The target is ketosteroid isomerase from an unclassified Haladaptatus.

Target sequence: MDSEVVVRAYYDAIDAHDYETFAGLFAPDVVHYRPDRTIEGRDTLVSFMRDDRPNKETSHELSRIAENGGTTVAEGRLLDADGDVLFAFEDDFSLTDGQITEIRTRTR

Starting nanobody, numbered sequentially along the chain: EVQLVESGGGLVQTGDSLRLSCAASGSTFGIYYWAWFRQAPGKQRELVARVKRSGSTKYADFAKVRFTISRDTAKQTVYLQMSSLRPEDTAVYYCAVSAYDQRYWGQGTQVTVSS

Computed backbone of the complex, before any changes:
């Protein structure tokens, strides 16, 4: 399973509000290190993305996906419904057996 | 971590003006959304006005003519200029900002408009 395919599915599922597909991308014990918090566990991450984001009418505009030493790095910008940039991001994904086990997010 | 402190509230008469201020401190560089909300007793908190980093503004219908949101980026401060105040504007006014996936709220400042 291609890591780029999984990483693109991650952003596509978020933007489509397809949280069943989203949940299927993760190992049960996935950890997401975010600038504001650390989220541990698939169920918690899915619940946060479904229920707790301050703005869910957003889209990810990806500029680059690259594999680097066992991780996959995605760079892009988060846009609101009007197309205005909310922030730029870099996400580092670690995968095992085609499932995401760790995400590290930085913002610019 | 963003901390917000509102000021400028108080007791005023119908027809008066007030300027509310909200100073942001902490990790303020990443803020992209500034807003004022209000909550009257027994009511849900409602948007009054917001401004985005682009300068784009949005106002609730009751605020479009009488209220103006603005920012002083050098001071990390957002303002709400309120004019022609009415008793129905009586509420606690809350400053809010968004940075990354987090919204931060101030403690609120009371505005009371007497008839």
């Amino acid at each position: 399973m291609d890591s780029e395919v999984v990483v693109r599915a991650y952003y596509d599922a978020i933007d489509a509000h397809d949280y069943e597909t989203f949940a299927g991308l993760f190992a049960p014990d996935v950890v997401h290190y975010r600038p504001d918090r650390t989220i541990e566990g698939r169920d918690t991450l899915v619940s946060f993305m479904r229920d707790d984001r301050p703005n869910k009418e957003t889209s990810h505009e990806l500029s680059r996906i690259a594999e680097n030493g066992g991780t996959t790095v995605a760079e892009g910008r988060l846009l609101d419904a009007d197309g205005d940039v909310l922030f730029a991001f870099e996400d580092d994904f670690s995968l095992t057996d085609g499932q995401i086990t760790e995400i590290r997010t930085r913002t610019r | 971590e963003v901390q917000l402190v509102e000021s400028g509230g108080g007791l005023v008469q119908t027809g008066d003006s007030l300027r509310l201020s909200c100073a942001a401190s902490g990790s303020t560089f990443g803020i992209y959304y500034w807003a004022w909300f209000r909550q009257a007793p027994g009511k849900q908190r409602e948007l009054v006005a917001r401004v985005k980093r682009s300068g784009s503004t949005k106002y609730a219908d009751f605020a479009k003519v009488r209220f103006t949101i603005s920012r002083d980026t050098a001071k990390q401060t957002v303002y709400l200029q309120m004019s022609s105040l009415r008793p129905e504007d009586t509420a606690v006014y809350y400053c809010a900002v968004s940075a990354y996936d987090q919204r931060y709220w101030g403690q609120g400042t009371q505005v009371t408009v007497s008839s």

All structures and outcomes here are computed, and none has been measured.

In round 1, how does p.Tyr100Leu/p.Asp101Glu in the binder's CDR3 compare with the start?

Result: The predicted effect is strongly negative. In the starting design, the current lead, Tyr100 lies against target Arg34, Pro35, Asp36, Phe87, Thr105 and Thr107, while Asp101 forms a salt bridge with target Arg34 and touches target Arg53. The variant has no reliable pose, and either edit could be responsible.

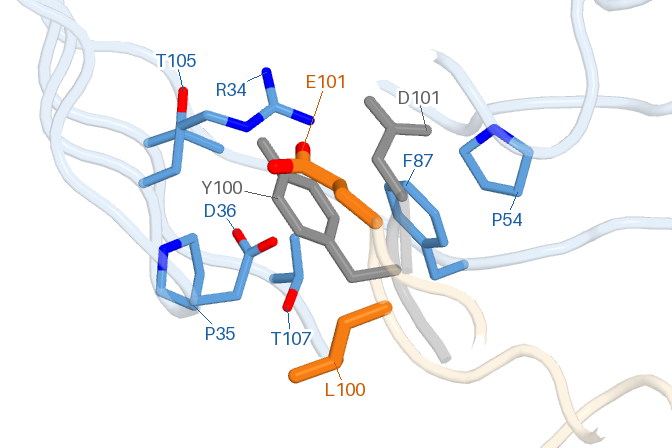
Binder p.Tyr100Leu/p.Asp101Glu near target Arg34, Pro35, Asp36 and Phe87, with old side chains gray, new ones orange and target residues blue. Each close-up shows one of several predicted models, with close polar atoms joined by dashes; only those that persist from model to model count as bonds in the text.

Round 2 asks: what does p.Tyr100Leu do alone?

Result: Again the predicted effect is strongly negative, with no dependable pose. Leucine is hydrophobic but smaller, and in this setting it probably cannot replace the ring's broad contact.

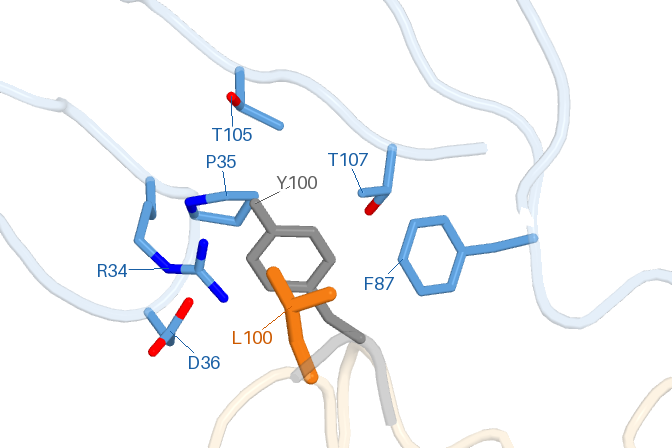
Binder p.Tyr100Leu near target Pro35, Asp36, Phe87 and Thr107.

What follows from p.Ser98Val/p.Tyr100Leu in round 3?

Result: The predicted effect is negative, though less severe. Binder Ser98, also in CDR3, has no stable target contact. Valine may partly offset the loss of the tyrosine, but the pose is too uncertain to show how.

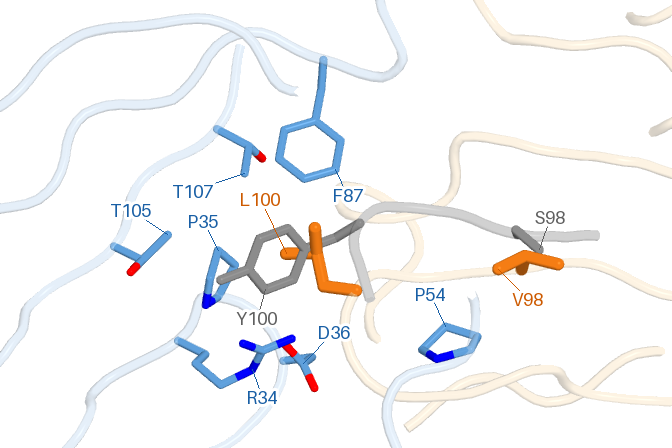
Binder p.Ser98Val/p.Tyr100Leu near target Pro35, Pro54 and Phe87.

How does p.Tyr32Met, in CDR1, fare in round 4?

Result: It has a large negative predicted effect. Binder Tyr32 rests on the hydrophobic strand residues Leu86 and Phe87 of the target. Flexible methionine yields no reliable pose, suggesting that hydrophobicity alone is insufficient here.

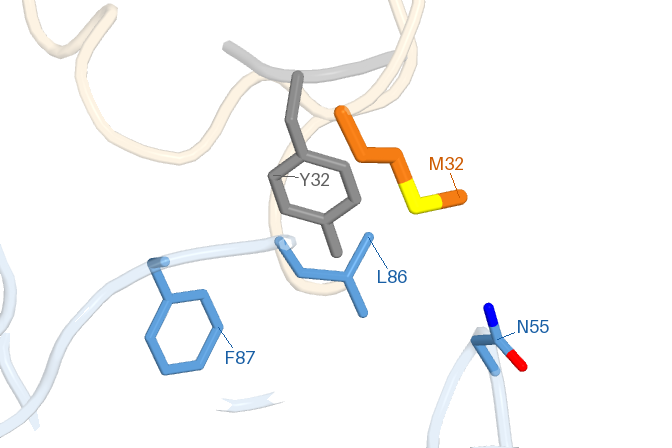
Binder p.Tyr32Met near target Leu86 and Phe87.

What does p.Gln102Leu, in CDR3, bring in round 5?

Result: The predicted effect is sharply negative. Binder Gln102 hydrogen-bonds to target Arg37, which a leucine side chain cannot do. That loss may be why the variant cannot be placed with confidence.

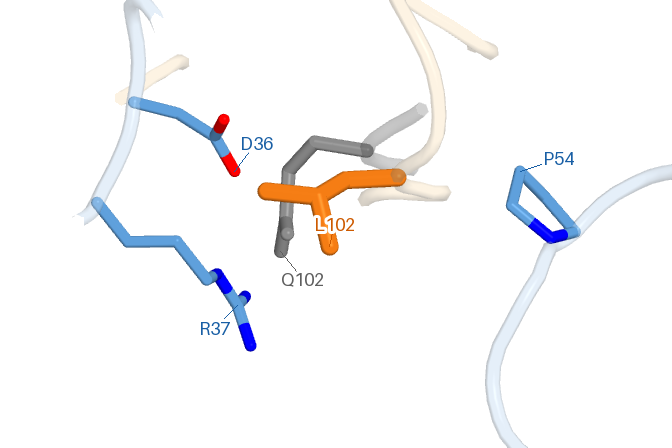
Binder p.Gln102Leu near target Asp36, Arg37 and Pro54.

In round 6, what comes of p.Tyr100Leu/p.Gln102Arg?

Result: This pair has a strongly negative predicted effect. It replaces both the ring on target Phe87 and the hydrogen-bond partner of target Arg37, leaving the pose unresolved. Leu100 alone does similar damage, so little can be concluded about Arg102.

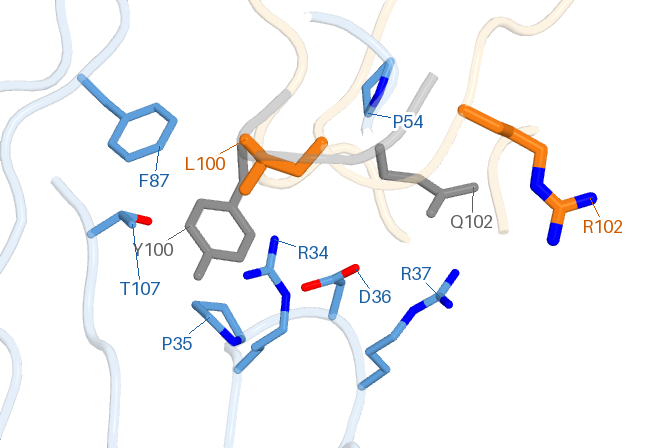
Binder p.Tyr100Leu/p.Gln102Arg near target Pro35, Arg37 and Phe87.

Where does p.Tyr32Leu/p.Gln102Ser leave the design in round 7?

Result: The predicted effect is heavily negative, with no trustworthy pose. Leucine removes the ring from target Leu86 and Phe87, and serine may be too short to reach target Arg37. Their shares cannot be separated.

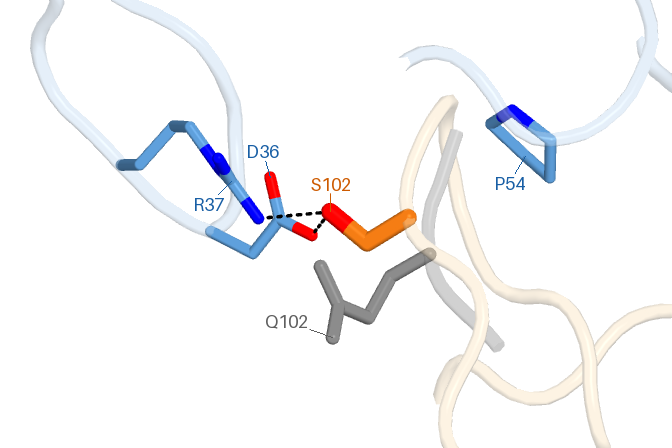
Binder p.Gln102Ser near target Asp36, Arg37 and Pro54.

How does round 8 turn out, with p.Ser98Val/p.Asp101Glu?

Result: The predicted effect is positive, and this variant becomes the current lead. Unlike serine, binder Val98 packs against Pro54 in a target loop. Binder Glu101 keeps the salt bridge to target Arg34 and the contact with target Arg53, and its longer side chain also reaches target Phe87. Added nonpolar contact plausibly helps, though neither edit is tested alone.

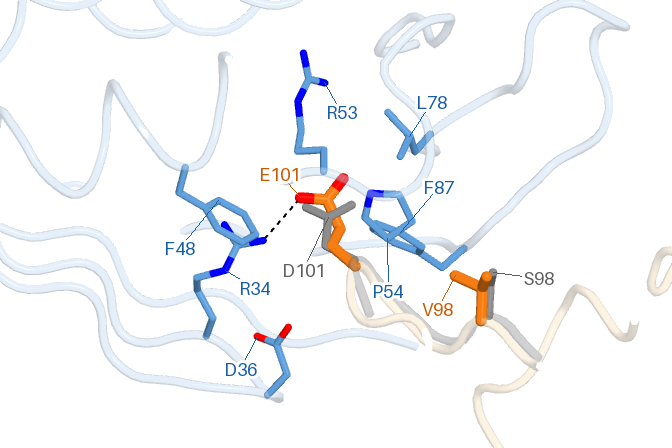
Binder p.Ser98Val/p.Asp101Glu near target Arg34, Arg53, Pro54 and Phe87.

What does p.Tyr32Asn do in round 9?

Result: Its predicted effect is negative. Binder Asn32 still touches target Leu86 and adds a hydrogen bond to its backbone, but gives up target Phe87. Binder Tyr100 also loses target Arg34 and Thr105. The new bond apparently does not repay the lost packing.

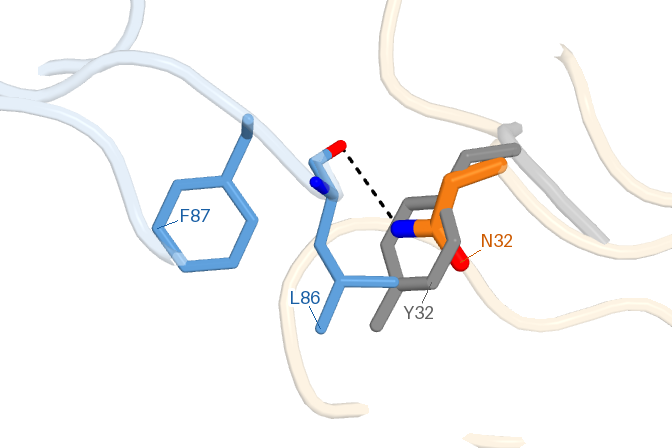
Binder p.Tyr32Asn near target Leu86 and Phe87.

And p.Tyr100Phe/p.Gln102Gly, in round 10?

Result: Here the predicted effect is negative. Binder Phe100 keeps the tyrosine's contacts except target Thr105, while Gly102 loses the bond to target Arg37 and only grazes target Pro54. Binder Phe29 gains target Pro35 and Asp36, but binder Glu101 loses its salt bridge to target Arg34, and binder Arg53 its bond to the target Leu86 backbone. Glycine may loosen the loop, although the edits are not separated.

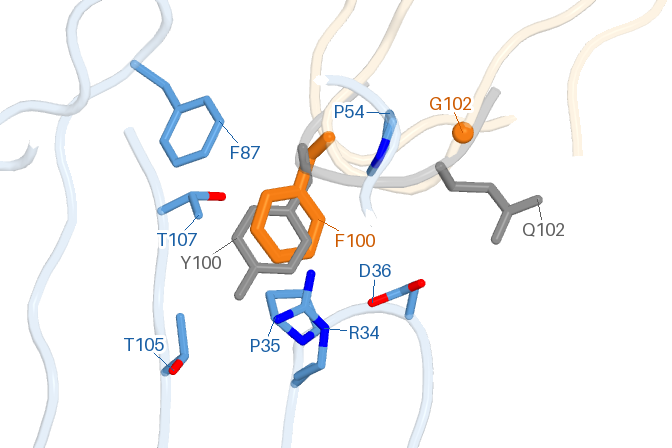
Binder p.Tyr100Phe/p.Gln102Gly near target Arg34, Pro54, Phe87 and Thr105.

In round 11, what is the effect of p.Arg103Tyr in CDR3?

Result: A positive predicted effect makes this the current lead. Binder Arg103 only brushes target Pro54, whereas tyrosine packs against it, as aromatic rings often do with proline. Binder Tyr33 gains a hydrogen bond to target Asn55, and Glu101 reaches target Leu78. These gains seem to outweigh binder Tyr100 losing target Arg34, Asp36 and Thr105.

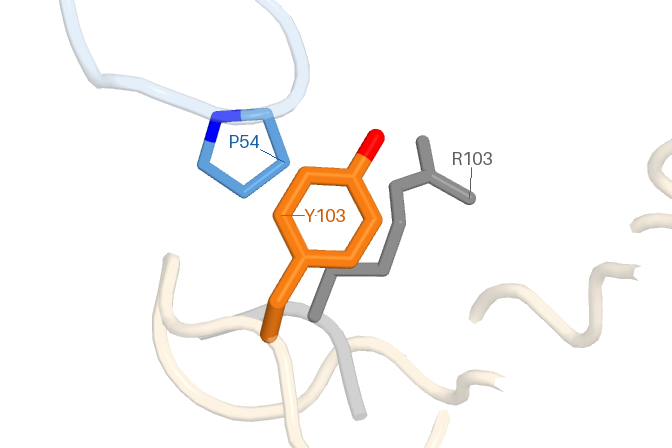
Binder p.Arg103Tyr beside target Pro54.

How does p.Gly30Asn, in CDR1, perform in round 12?

Result: The predicted effect is strongly negative. Binder Gly30 has no steady contact, and asparagine merely skims target Thr107. The newly gained contacts with target Asn55 and Leu78 vanish, while binder Ser54 bonds to target Asp84 and Tyr100 regains target Arg34 and Asp36. This exchange hardly explains so large a drop; the loop may need glycine's backbone freedom.

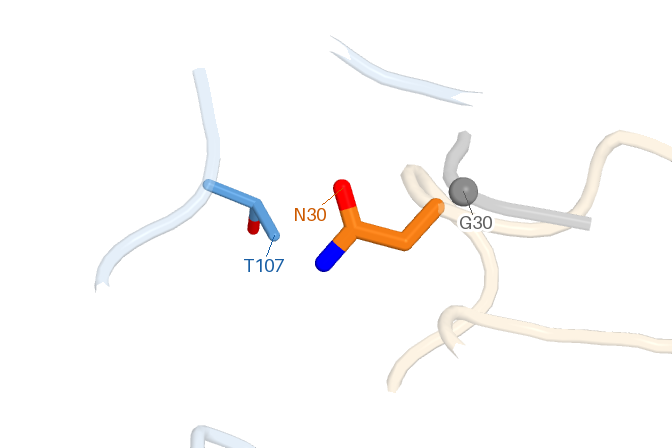
Binder p.Gly30Asn near target Thr107.

What happens with p.Tyr32Phe in round 13?

Result: Removing the hydroxyl has a large negative predicted effect. Binder Phe32 holds target Leu86 but loses Phe87. Hydrogen bonds from binder Tyr33 to target Asn55 and from binder Arg53 to the target Val85 backbone disappear, despite a new salt bridge between binder Glu101 and target Arg53. The hydroxyl may help seat the ring, although it has no identified bond to the target.

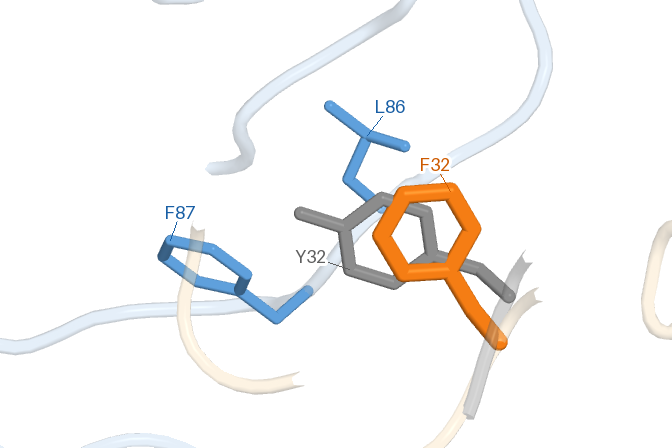
Binder p.Tyr32Phe near target Leu86 and Phe87.

For round 14, what about p.Tyr32Phe/p.Tyr33Gly?

Result: The predicted effect is strongly negative, and no reliable pose emerges. Glycine removes the CDR1 side chain that bonds to target Asn55 and lies against target Leu86. Since Phe32 is already costly alone, glycine's share is unclear.

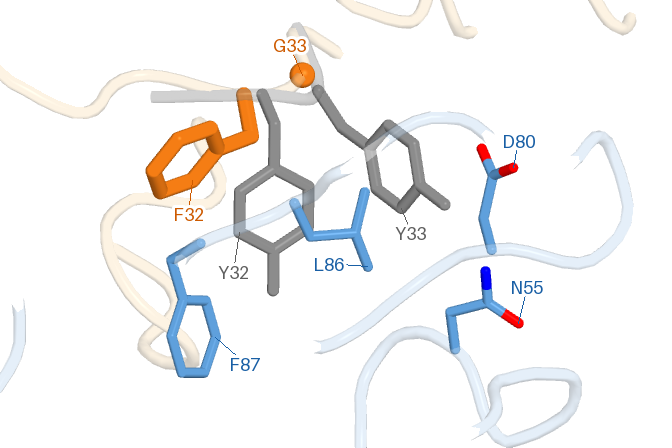
Binder p.Tyr32Phe/p.Tyr33Gly, laid onto the earlier design's pose, near target Asn55, Asp80, Leu86 and Phe87.

In round 15, how does p.Tyr100Leu/p.Gln102Arg compare with the current lead?

Result: The predicted effect is positive, and the variant takes over as the current lead. Beforehand, binder Tyr100 packs only against target Phe87 and Thr107, and Gln102 just grazes target Asp36, Arg37 and Pro54. Leu100 keeps the tyrosine's partners and adds target Pro35 and Asp36. Arg102 lies against target Arg37, as arginines can despite their like charges. The backbones of binder Leu100 and Glu101 now hydrogen-bond to target Arg37, though Glu101 leaves target Arg53.

The same pair is strongly negative in round 6, so the difference lies in the background of Val98, Glu101 and Tyr103. These probably reposition CDR3 so that the pair fits. Neither new edit can be credited alone.

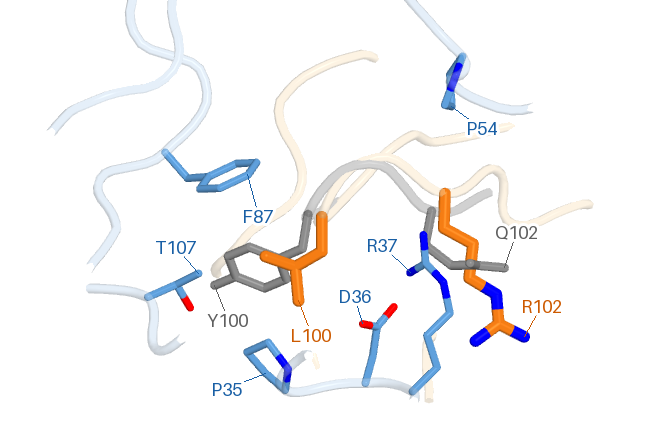
Binder p.Tyr100Leu/p.Gln102Arg near target Pro35, Asp36, Arg37 and Phe87.

What does p.Tyr32Phe/p.Lys52Arg yield in round 16?

Result: The predicted effect is markedly negative, without a credible pose. Binder Lys52, in CDR2, forms salt bridges with Asp80, Asp82 and Asp84 in a target loop. Arginine keeps the charge but is bulkier and may fit poorly, though Phe32 could account for the drop by itself.

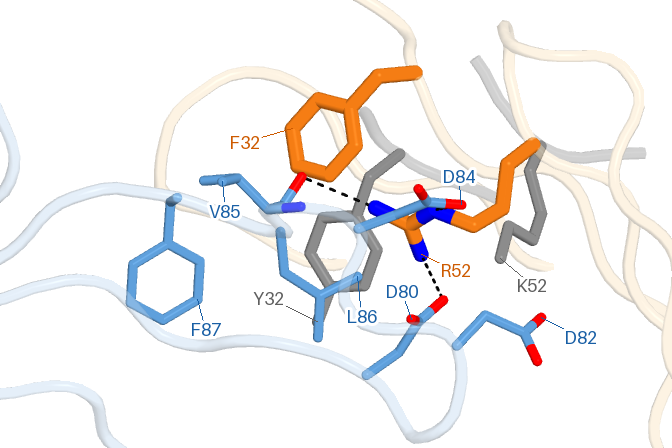
Binder p.Tyr32Phe/p.Lys52Arg near target Asp80, Asp82, Asp84, Leu86 and Phe87.

How does p.Ser56Asn, in CDR2, fare in round 17?

Result: The predicted effect is neutral, and the current lead stays. Neither side chain makes steady contact with the target, which probably explains the indifference.

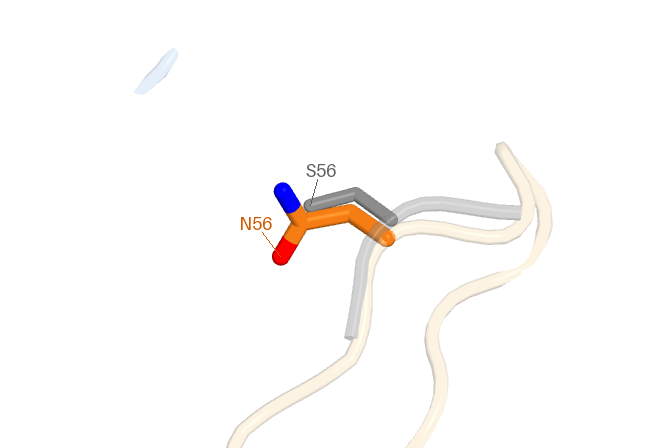
Binder p.Ser56Asn, with no target residue close enough to be drawn.

The best design is that of round 15, carrying p.Ser98Val/p.Tyr100Leu/p.Asp101Glu/p.Gln102Arg/p.Arg103Tyr. Its predicted interface is confident, and its predicted effect relative to the start is strongly positive.

Final sequence: EVQLVESGGGLVQTGDSLRLSCAASGSTFGIYYWAWFRQAPGKQRELVARVKRSGSTKYADFAKVRFTISRDTAKQTVYLQMSSLRPEDTAVYYCAVVALERYYWGQGTQVTVSS

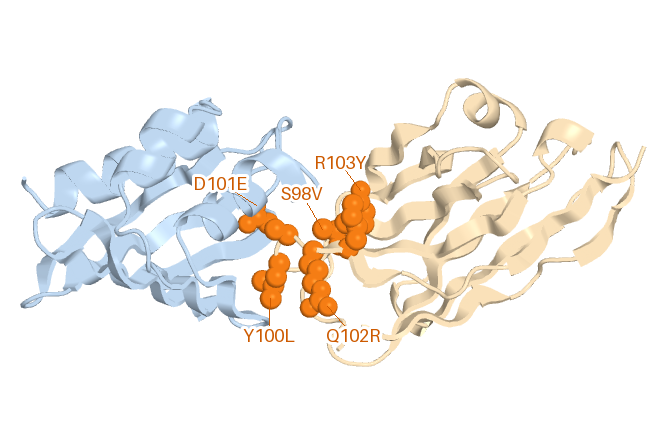
The final complex, with the target pale blue, the binder pale orange and side chains that differ from the start as orange spheres.

Against this target, the predictions favor tyrosine at binder position 32, covering target Leu86 and Phe87, and at 33, bonding to target Asn55 and Asp80. The favored design keeps binder Lys52 facing the target's aspartate loop and binder Arg53 bonded to the backbone of target Val85 and Leu86.

In CDR3, the predictions favor nonpolar contact with target Pro54, from valine at 98 and tyrosine at 103, and glutamate at 101 to pair with target Arg34 while touching target Leu78 and Phe87. Leucine at 100 and arginine at 102, nestled against the target's Pro35 to Arg37 stretch, are favored together only with those three in place. Without them, the predictions prefer Tyr100 and Gln102. They also advise against replacing binder Tyr32, even with phenylalanine, or putting asparagine in place of Gly30.